# An antibody Fv against an Arthrobacter sulfite reductase subunit

The binder covered one face of a helix and the neighbouring N-terminal strand of its target, the alpha/beta subunit of dissimilatory sulfite reductase (desulfoviridin) from Arthrobacter, possibly represented here by a single domain. The helix offered a mix of acidic, polar and hydrophobic side chains, while the strand ran from hydrophobic to basic. All structures and binding outcomes described here came from computation, not from experiment.

Target sequence: MIKRHSDVVLEVTAHDPDTIENDLNTAVEIAREHAVKESRHGILVTQHGFTRYTVAISRDVPFGQTLERRELPASPLAKTESGS

Starting Fv: VH: DVQLQESGPSLVKPSQTLSLTCSVTGDSIARGAWSWIRKFPGNRLEYMGFVNPYDRTVYNPSLKSRISITRDTSKNQYYLDLNSVTTEDTATYYCANFLFEYWGQGTLVTVSA VL: DIVLTQSPATLSVTPGNSVSLSCRASQSVDDLLHWYQQKSHESPRLLIKYATERMSGIPSRFSGSGSGTDFTLSINSVETEDFGMYFCQQLASANRTFGGGTKLEIK

A model of the two together, with the target as the first chain:
């Protein structure tokens, strides 16, 4: 399921791995169409959970590129994961 | 401006592969994703799938075992192959860009013995 | 799959009158819904993107409204060139399904 927050931000959620992959690929192509028209910035795919992603046009990504990032909640046992 | 045009056979026999070409002018298919859609007799539209700049595809689940969408950026063309067709695949086939701003004129493909 | 139900199936109208076409989704698609016009022997024409955004070159008598599951295409003062088929399409999933269409015809 793709949810559009703005022309530059899409949210993707699904309960099943095949659905999330297909919906995520679709959302990235929606964002790419918008990014190509503006020719300024690239696409940032952020994983917020196993079933939740955001796809955004980001000034931190060069035009023509797609960057993937994970922002899963840190567990109490996983402090070392925050060591950038 | 961007123009799309479908080409291929208008008659295909059952069990064969339906193969169509979409020729694109006015833009490069190397950028963005490109779609196939079909319209059955009785005005029902069905999205078939797309191919993206990295040759990744997403297909309609009802077609996933029979469909292939590919592209040739050197010819600025992308393609539809639909295997094992039946008379239920008789439809007008359209190519379109990913957000459906530009459509080809459509080509009627009849599947009959 | 997300099912889109368009109603009525056929709508007869005298030119000059206004009409509303309905599209209902089986689950929320937020504003990820497009409206198309298709006249006989023509390709579909995108009228409205994202539920409410009229495409460049589309007359202002066309407007879209709604979000979530209930959507409406309105045509104020129908003109003779408006007769034909109207489809909605959802883009909230990879299988970007269409509604069954509404035929707009002269009364």
């Amino acid at each position: 399921m793709i949810k559009r927050h703005s022309d530059v931000v899409l949210e993707v959620t699904a309960h099943d791995p095949d659905t999330i992959e297909n919906d995520l690929n679709t959302a990235v192509e929606i964002a790419r169409e918008h990014a190509v028209k503006e020719s300024r910035h690239g696409i940032l795919v952020t994983q917020h959970g196993f079933t939740r992603y955001t796809v955004a046009i980001s000034r931190d990504v060069p035009f023509g590129q797609t960057l993937e990032r994970r922002e899963l909640p840190a567990s109490p046992l996983a402090k070392t994961e925050s060591g950038s | 401006d961007v123009q799309l045009q479908e080409s291929g056979p208008s008659l295909v026999k059952p069990s064969q592969t339906l193969s169509l070409t979409c020729s694109v002018t006015g833009d490069s298919i190397a950028r963005g994703a490109w779609s196939w859609i079909r319209k059955f007799p009785g005005n029902r539209l069905e999205y078939m799938g797309f191919v993206n700049p990295y040759d990744r595809t997403v297909y309609n689940p009802s077609l996933k075992s029979r469909i292939s969408i590919t592209r040739d950026t050197s010819k600025n063309q992308y393609y539809l192959d639909l295997n094992s067709v039946t008379t239920e695949d008789t439809a007008t086939y359209y190519c379109a860009n990913f957000l459906f701003e530009y459509w080809g004129q459509g080509t009627l493909v009849t599947v009959s013995a | 799959d997300i099912v889109l139900t368009q109603s009525p199936a056929t709508l007869s109208v005298t030119p000059g009158n206004s009409v509303s076409l309905s599209c209902r989704a089986s689950q929320s698609v937020d504003d990820l819904l497009h409206w198309y016009q298709q006249k006989s022997h023509e390709s579909p024409r995108l009228l409205i993107k994202y539920a409410t955004e009229r495409m460049s070159g589309i007359p202002s008598r066309f407007s879209g409204s709604g979000s979530g599951t209930d959507f409406t295409l309105s045509i104020n003062s129908v003109e003779t060139e408006d007769f034909g088929m109207y489809f909605c399409q959802q883009l909230a999933s990879a299988n970007r399904t269409f509604g069954g269409g509404t035929k707009l015809e002269i009364k």

Binder residues carry H: or L: for the heavy or light chain, and target residues have no prefix. Numbering is sequential along each chain and follows no antibody scheme. Each candidate was built on, and compared with, the best design so far, called the reference.

## The heavy chain along the helix

The first candidate combined H:R31Y+H:G32R+H:P53I+H:E101D. In CDR-H1, H:R31 had grazed F63 and H:G32 had grazed E33. H:P53 in CDR-H2 had rested against R32, and H:E101 in CDR-H3 had formed a salt bridge with K37. The candidate ranked higher and became the reference. H:R32 now made a salt bridge with E33, H:Y31 brushed R32 and V36, H:I53 kept the contact with R32, and the shorter H:D101 had no stable partner. The new charge pair plausibly helped, although this comparison could not divide the credit among four mutations.

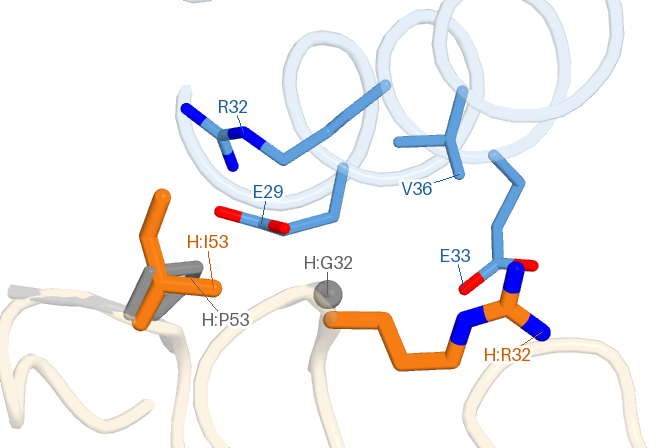
H:G32R and H:P53I beside E29, R32, E33 and V36, with old side chains in gray, new ones in orange and target residues in blue. Each close-up shows one of several predicted models, with close polar atoms joined by dashes; the text counts only contacts that most of the models share.

H:A30T altered a CDR-H1 residue with no lasting target contact. Predicted binding was sharply reduced, and the Fv could not be placed reliably. The contacts did not explain this, though a β-branched side chain may have disturbed the loop.

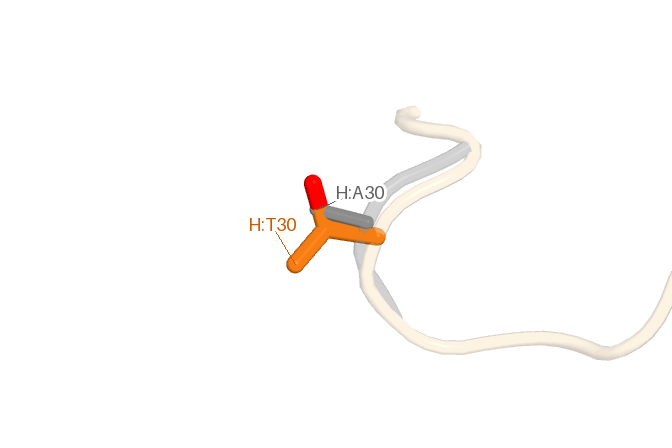
H:A30T laid onto the reference pose, with no target residue near enough to show.

H:F50E replaced the CDR-H2 ring that lay against T26 and E29. It was predicted to be strongly deleterious, leaving no dependable model of the complex. Glutamate probably both removed a broad packing surface and brought a negative charge up to E29.

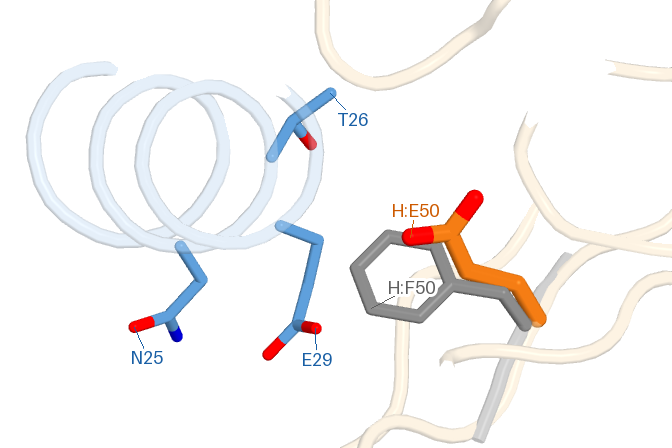
H:F50E laid onto the reference pose, near N25, T26 and E29.

H:R32G returned the salt-bridge partner of E33 to glycine. The candidate ranked far lower and had no well-defined binding mode. This single reversion showed that the reference depended on the arginine, most likely for its pairing with the helix glutamate.

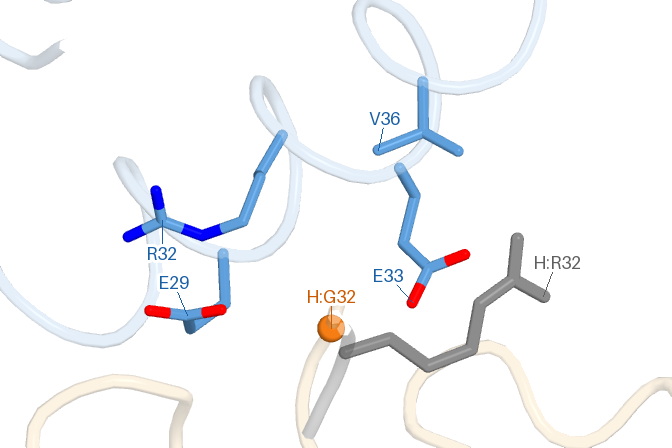
H:R32G with target residues E29, R32, E33 and V36.

## The light chain across strand and helix

H:L99Y+L:L32Y+L:Y50D+L:A92G changed four contacting residues. H:L99 had touched E33, L:L32 had covered I2, K3 and R4, L:Y50 had leaned on R4, and L:A92 had shared a backbone-to-backbone hydrogen bond with I2. The result was a large predicted loss, with the placement of the Fv uncertain. Two bulkier side chains, a lost ring and a more flexible backbone were all possible causes.

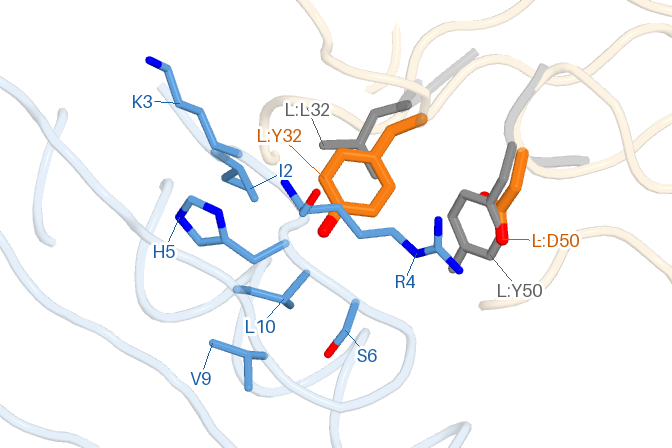
L:L32Y and L:Y50D laid onto the reference pose, beside I2, K3, R4 and nearby target residues.

In H:R32Y+L:D30E+L:L32H+L:S93Y, the outgoing residues were the arginine paired with E33, the aspartate against K3, the leucine over I2 to R4, and a serine lightly touching I2 and D23. The set was expected to reduce affinity greatly and gave no trustworthy complex. Losing the arginine might have been enough, given the glycine result, so little could be concluded about the other three.

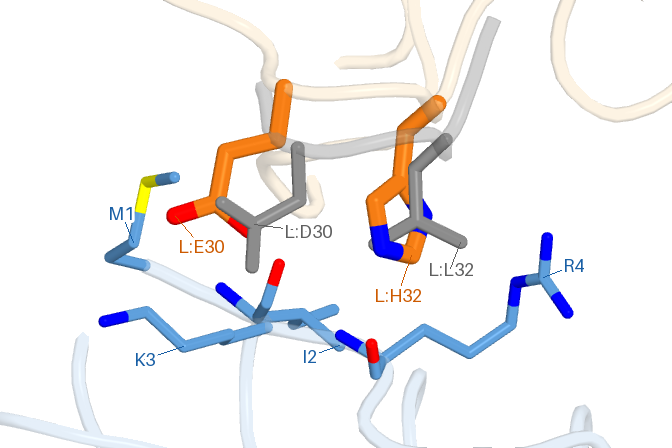
L:L32H and L:D30E next to M1, I2, K3 and R4.

L:A94V enlarged a CDR-L3 alanine that sat against N22 and hydrogen-bonded to D23 through its backbone. It ranked much lower, with no settled pose. A backbone hydrogen bond requires a close approach, and two extra methyl groups may have prevented it.

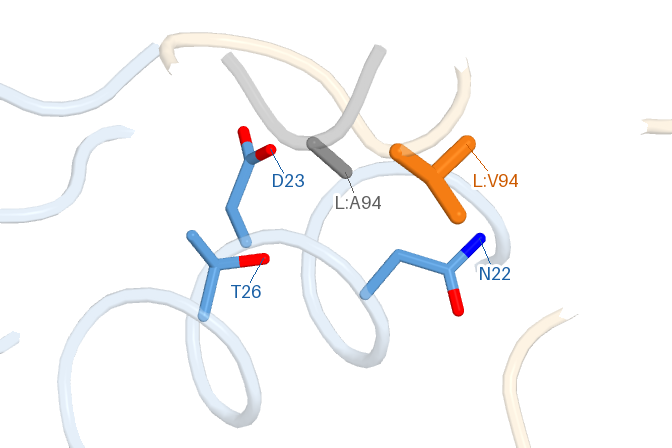
L:A94V with N22, D23 and T26.

L:Y50W put a larger ring in place of the CDR-L2 tyrosine on R4. Predicted binding was reduced. The Fv adopted a different pose, in which the tryptophan met T26 and I30 instead of R4. The indole apparently did not suit the original arrangement, and its helix contacts did not compensate.

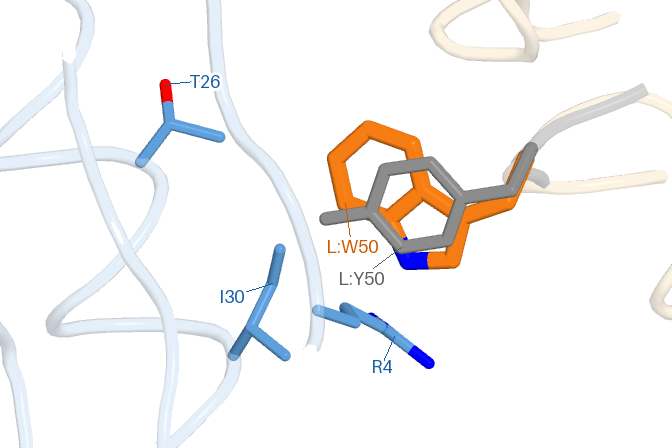
L:Y50W with R4, T26 and I30, the old binder laid onto the new pose.

L:L32D introduced an acid where the CDR-L1 leucine spanned I2, K3 and R4. The mutation was predicted to be highly deleterious, and no convincing complex emerged. Although K3 and R4 are basic, this position probably needed nonpolar surface to cover I2 and their aliphatic stems.

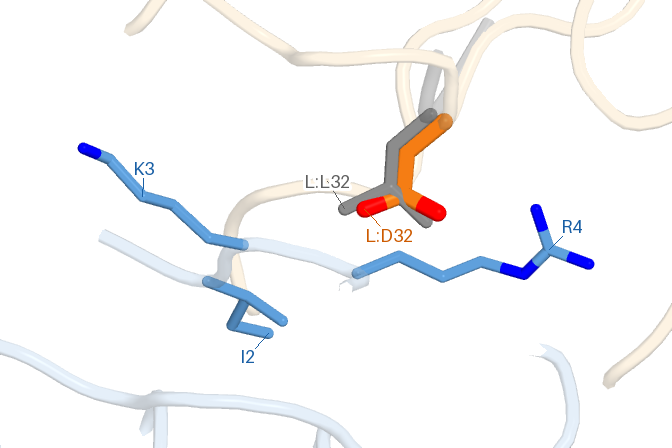
L:L32D laid onto the reference pose, against I2, K3 and R4.

H:N52L+L:S28D+L:L32F+L:Y50G involved both chains. H:N52 had touched and hydrogen-bonded to E29, L:S28 had skimmed M1, and L:L32 and L:Y50 had lain against the strand. This candidate ranked lower. L:F32 kept the leucine's partners, L:D28 still skimmed M1, and L:D30 gained a hydrogen bond to the R4 backbone. However, H:L52 only grazed E29 and L:G50 had no steady contact. H:F50, H:I53 and H:F98 also lost touch with E29, R32 and E33, respectively. A looser hold on the helix was a likely cause, though no single mutation could be blamed.

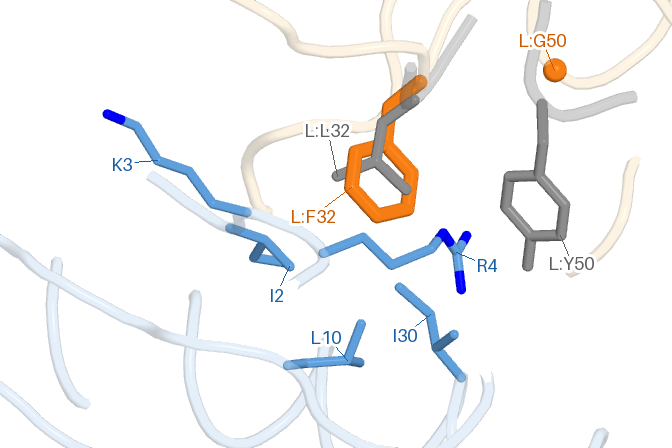
L:L32F and L:Y50G among I2, K3, R4, L10 and I30.

## The loops around the helix

H:F50W offered a bigger aromatic side chain at the contact with T26 and E29. It was predicted to be neutral, so the reference stayed. Tryptophan kept both partners and reached N25, which H:R56 also touched and hydrogen-bonded. L:Y50 picked up H34, while L:Q27 left M1. The site seemed to accept either ring, with no net benefit from the added contacts.

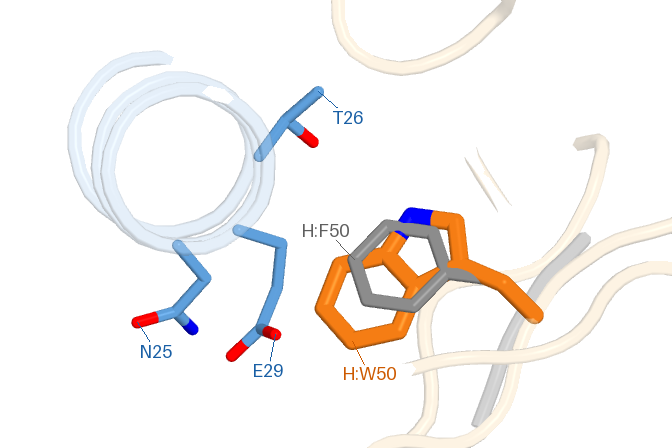
H:F50W against N25, T26 and E29.

L:N95H changed a CDR-L3 residue that had no stable contact with the target. Predicted binding was improved, and the mutation was carried forward. The histidine had no steady contact either, but H:F50 now reached N25 and L:L91 met I30. The effect was presumably indirect, perhaps through the seating of neighbouring side chains against the helix.

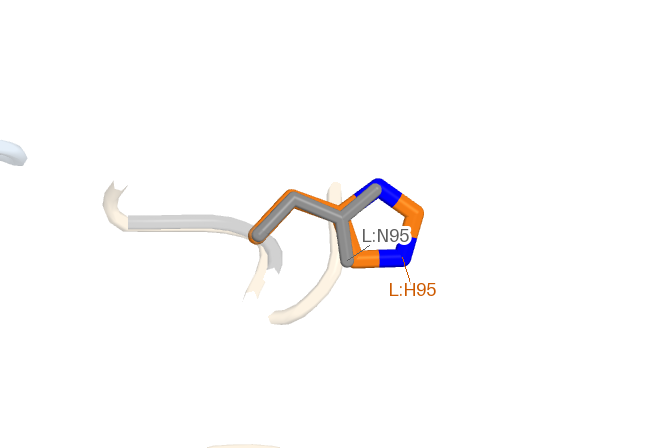
L:N95H, with no target residue within drawing range.

H:Y31N shortened the CDR-H1 side chain that brushed R32 and V36. It was expected to reduce affinity. Asparagine held no contact with the target, suggesting that even the ring's light touch at the edge of the site had been useful.

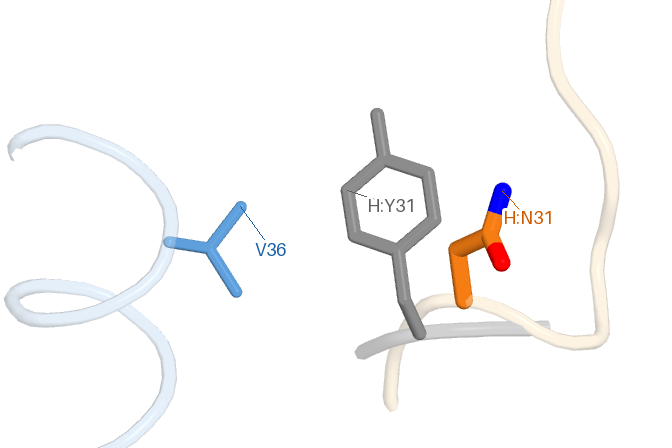
H:Y31N near V36.

H:V58P put proline in place of the CDR-H2 valine resting on N22. A large predicted loss followed. Proline still touched N22, but L:L91 lost I30. That difference hardly accounted for the size of the drop, and proline may have strained the local backbone.

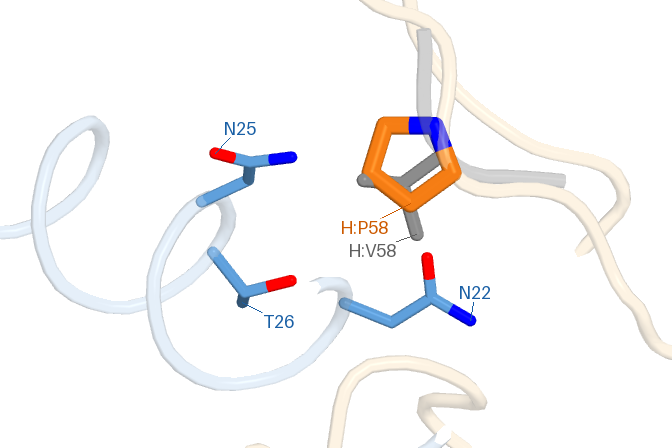
H:V58P with N22, N25 and T26.

L:A94R brought a long, basic side chain to the alanine position beside N22 and D23. The candidate ranked far lower, and its binding mode was unresolved. Arginine could in principle pair with D23, but together with valine it pointed to a site with room only for a small residue.

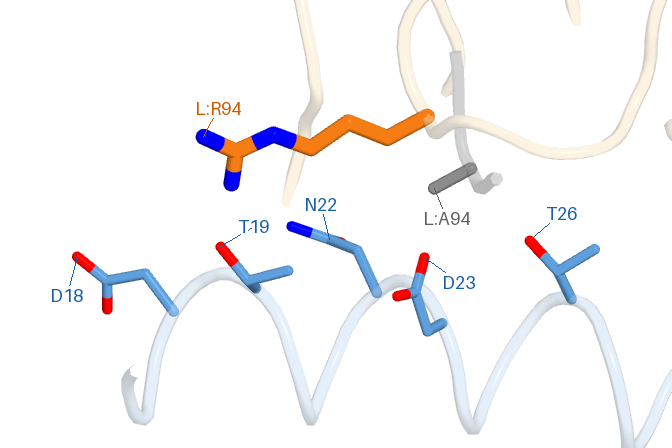
L:A94R among D18, T19, N22, D23 and T26.

H:F50V shrank the residue that by now covered N25, T26 and E29. Predicted binding was greatly reduced. Valine made no lasting target contact, and the contacts of L:I2 with M1 and L:L91 with I30 also disappeared. Alongside glutamate and tryptophan, this suggested that hydrophobicity alone was insufficient and that a large ring was needed to reach the helix.

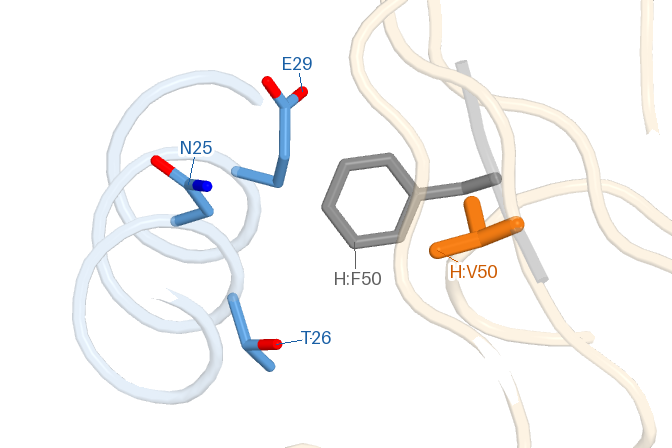
H:F50V facing N25, T26 and E29.

## CDR-L1 beside the strand

L:D30N removed the charge from the aspartate lying against K3. It was expected to enhance affinity and entered the reference. Asparagine kept the same contact, so the contacts did not explain the gain. The aspartate had formed no salt bridge with K3, and a neutral amide may have been easier to bury next to the acidic L:D31.

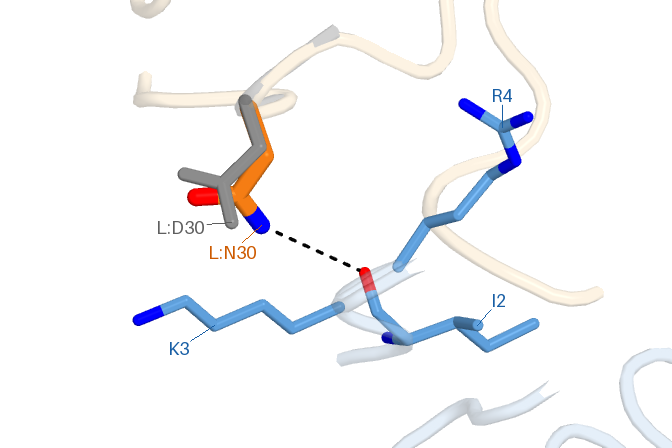
L:D30N beside I2, K3 and R4.

H:F50L+L:S28G+L:N30L+L:L32F replaced the ring on N25, T26 and E29, the serine skimming M1, the asparagine on K3 and the leucine across I2 to R4. The combination was predicted to be severely deleterious and yielded no reliable pose. Losing the H:F50 ring fitted the earlier pattern, and L:F32 had previously been able to keep its contacts, but none of these mutations was tested alone.

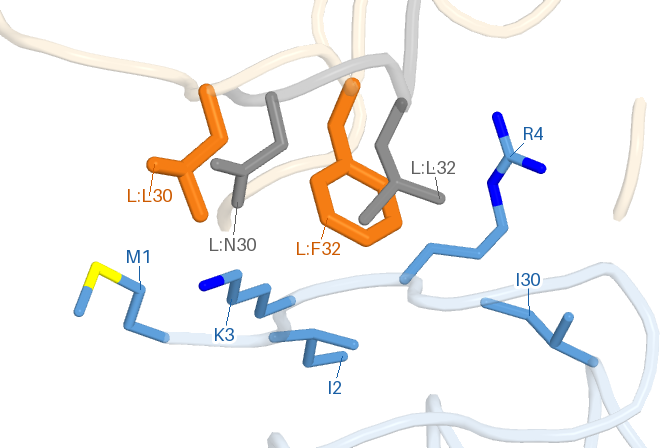
L:L32F and L:N30L with M1, I2, K3, R4 and I30.

## The whole interface

The best design overall carried H:R31Y+H:G32R+H:P53I+H:E101D+L:D30N+L:N95H. It ranked far higher than the starting Fv, and its interface was modelled with confidence.

Final Fv: VH: DVQLQESGPSLVKPSQTLSLTCSVTGDSIAYRAWSWIRKFPGNRLEYMGFVNIYDRTVYNPSLKSRISITRDTSKNQYYLDLNSVTTEDTATYYCANFLFDYWGQGTLVTVSA VL: DIVLTQSPATLSVTPGNSVSLSCRASQSVNDLLHWYQQKSHESPRLLIKYATERMSGIPSRFSGSGSGTDFTLSINSVETEDFGMYFCQQLASAHRTFGGGTKLEIK

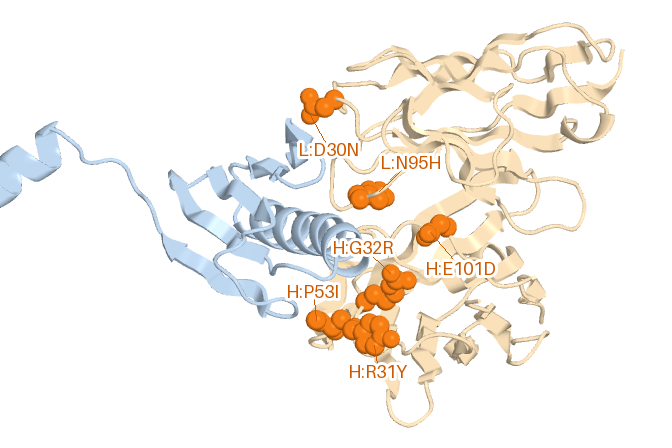
The final complex, with the target in pale blue, the binder in pale orange and side chains that differ from the start as orange spheres.

On the helix, the predictions favored arginine at H:32 to pair with E33, and a large aromatic residue at H:50 over N25, T26 and E29. They preferred tyrosine to asparagine at H:31, valine to proline at H:58, and a small alanine at L:94, whose backbone bonded to D23. H:F98 spanned T26, E29, I30 and E33, and H:N52 hydrogen-bonded to E29, though neither was tested alone.

On the strand, they favored a hydrophobic leucine at L:32 across I2 to R4, tyrosine at L:50 against R4, and neutral asparagine at L:30 against K3. The L:D31 salt bridge with R4 and the L:A92 backbone bond with I2 were retained. Away from direct contact, histidine was preferred at L:95 and alanine at H:30. Three like-charge pairs remained in the final model: H:D101 near E33, L:K49 near K37 and L:E53 near D7.

The predictions argued against acids at H:50 or L:32, a small side chain at H:50, loss of the H:32 arginine, proline at H:58, and extra bulk at L:94 or L:50.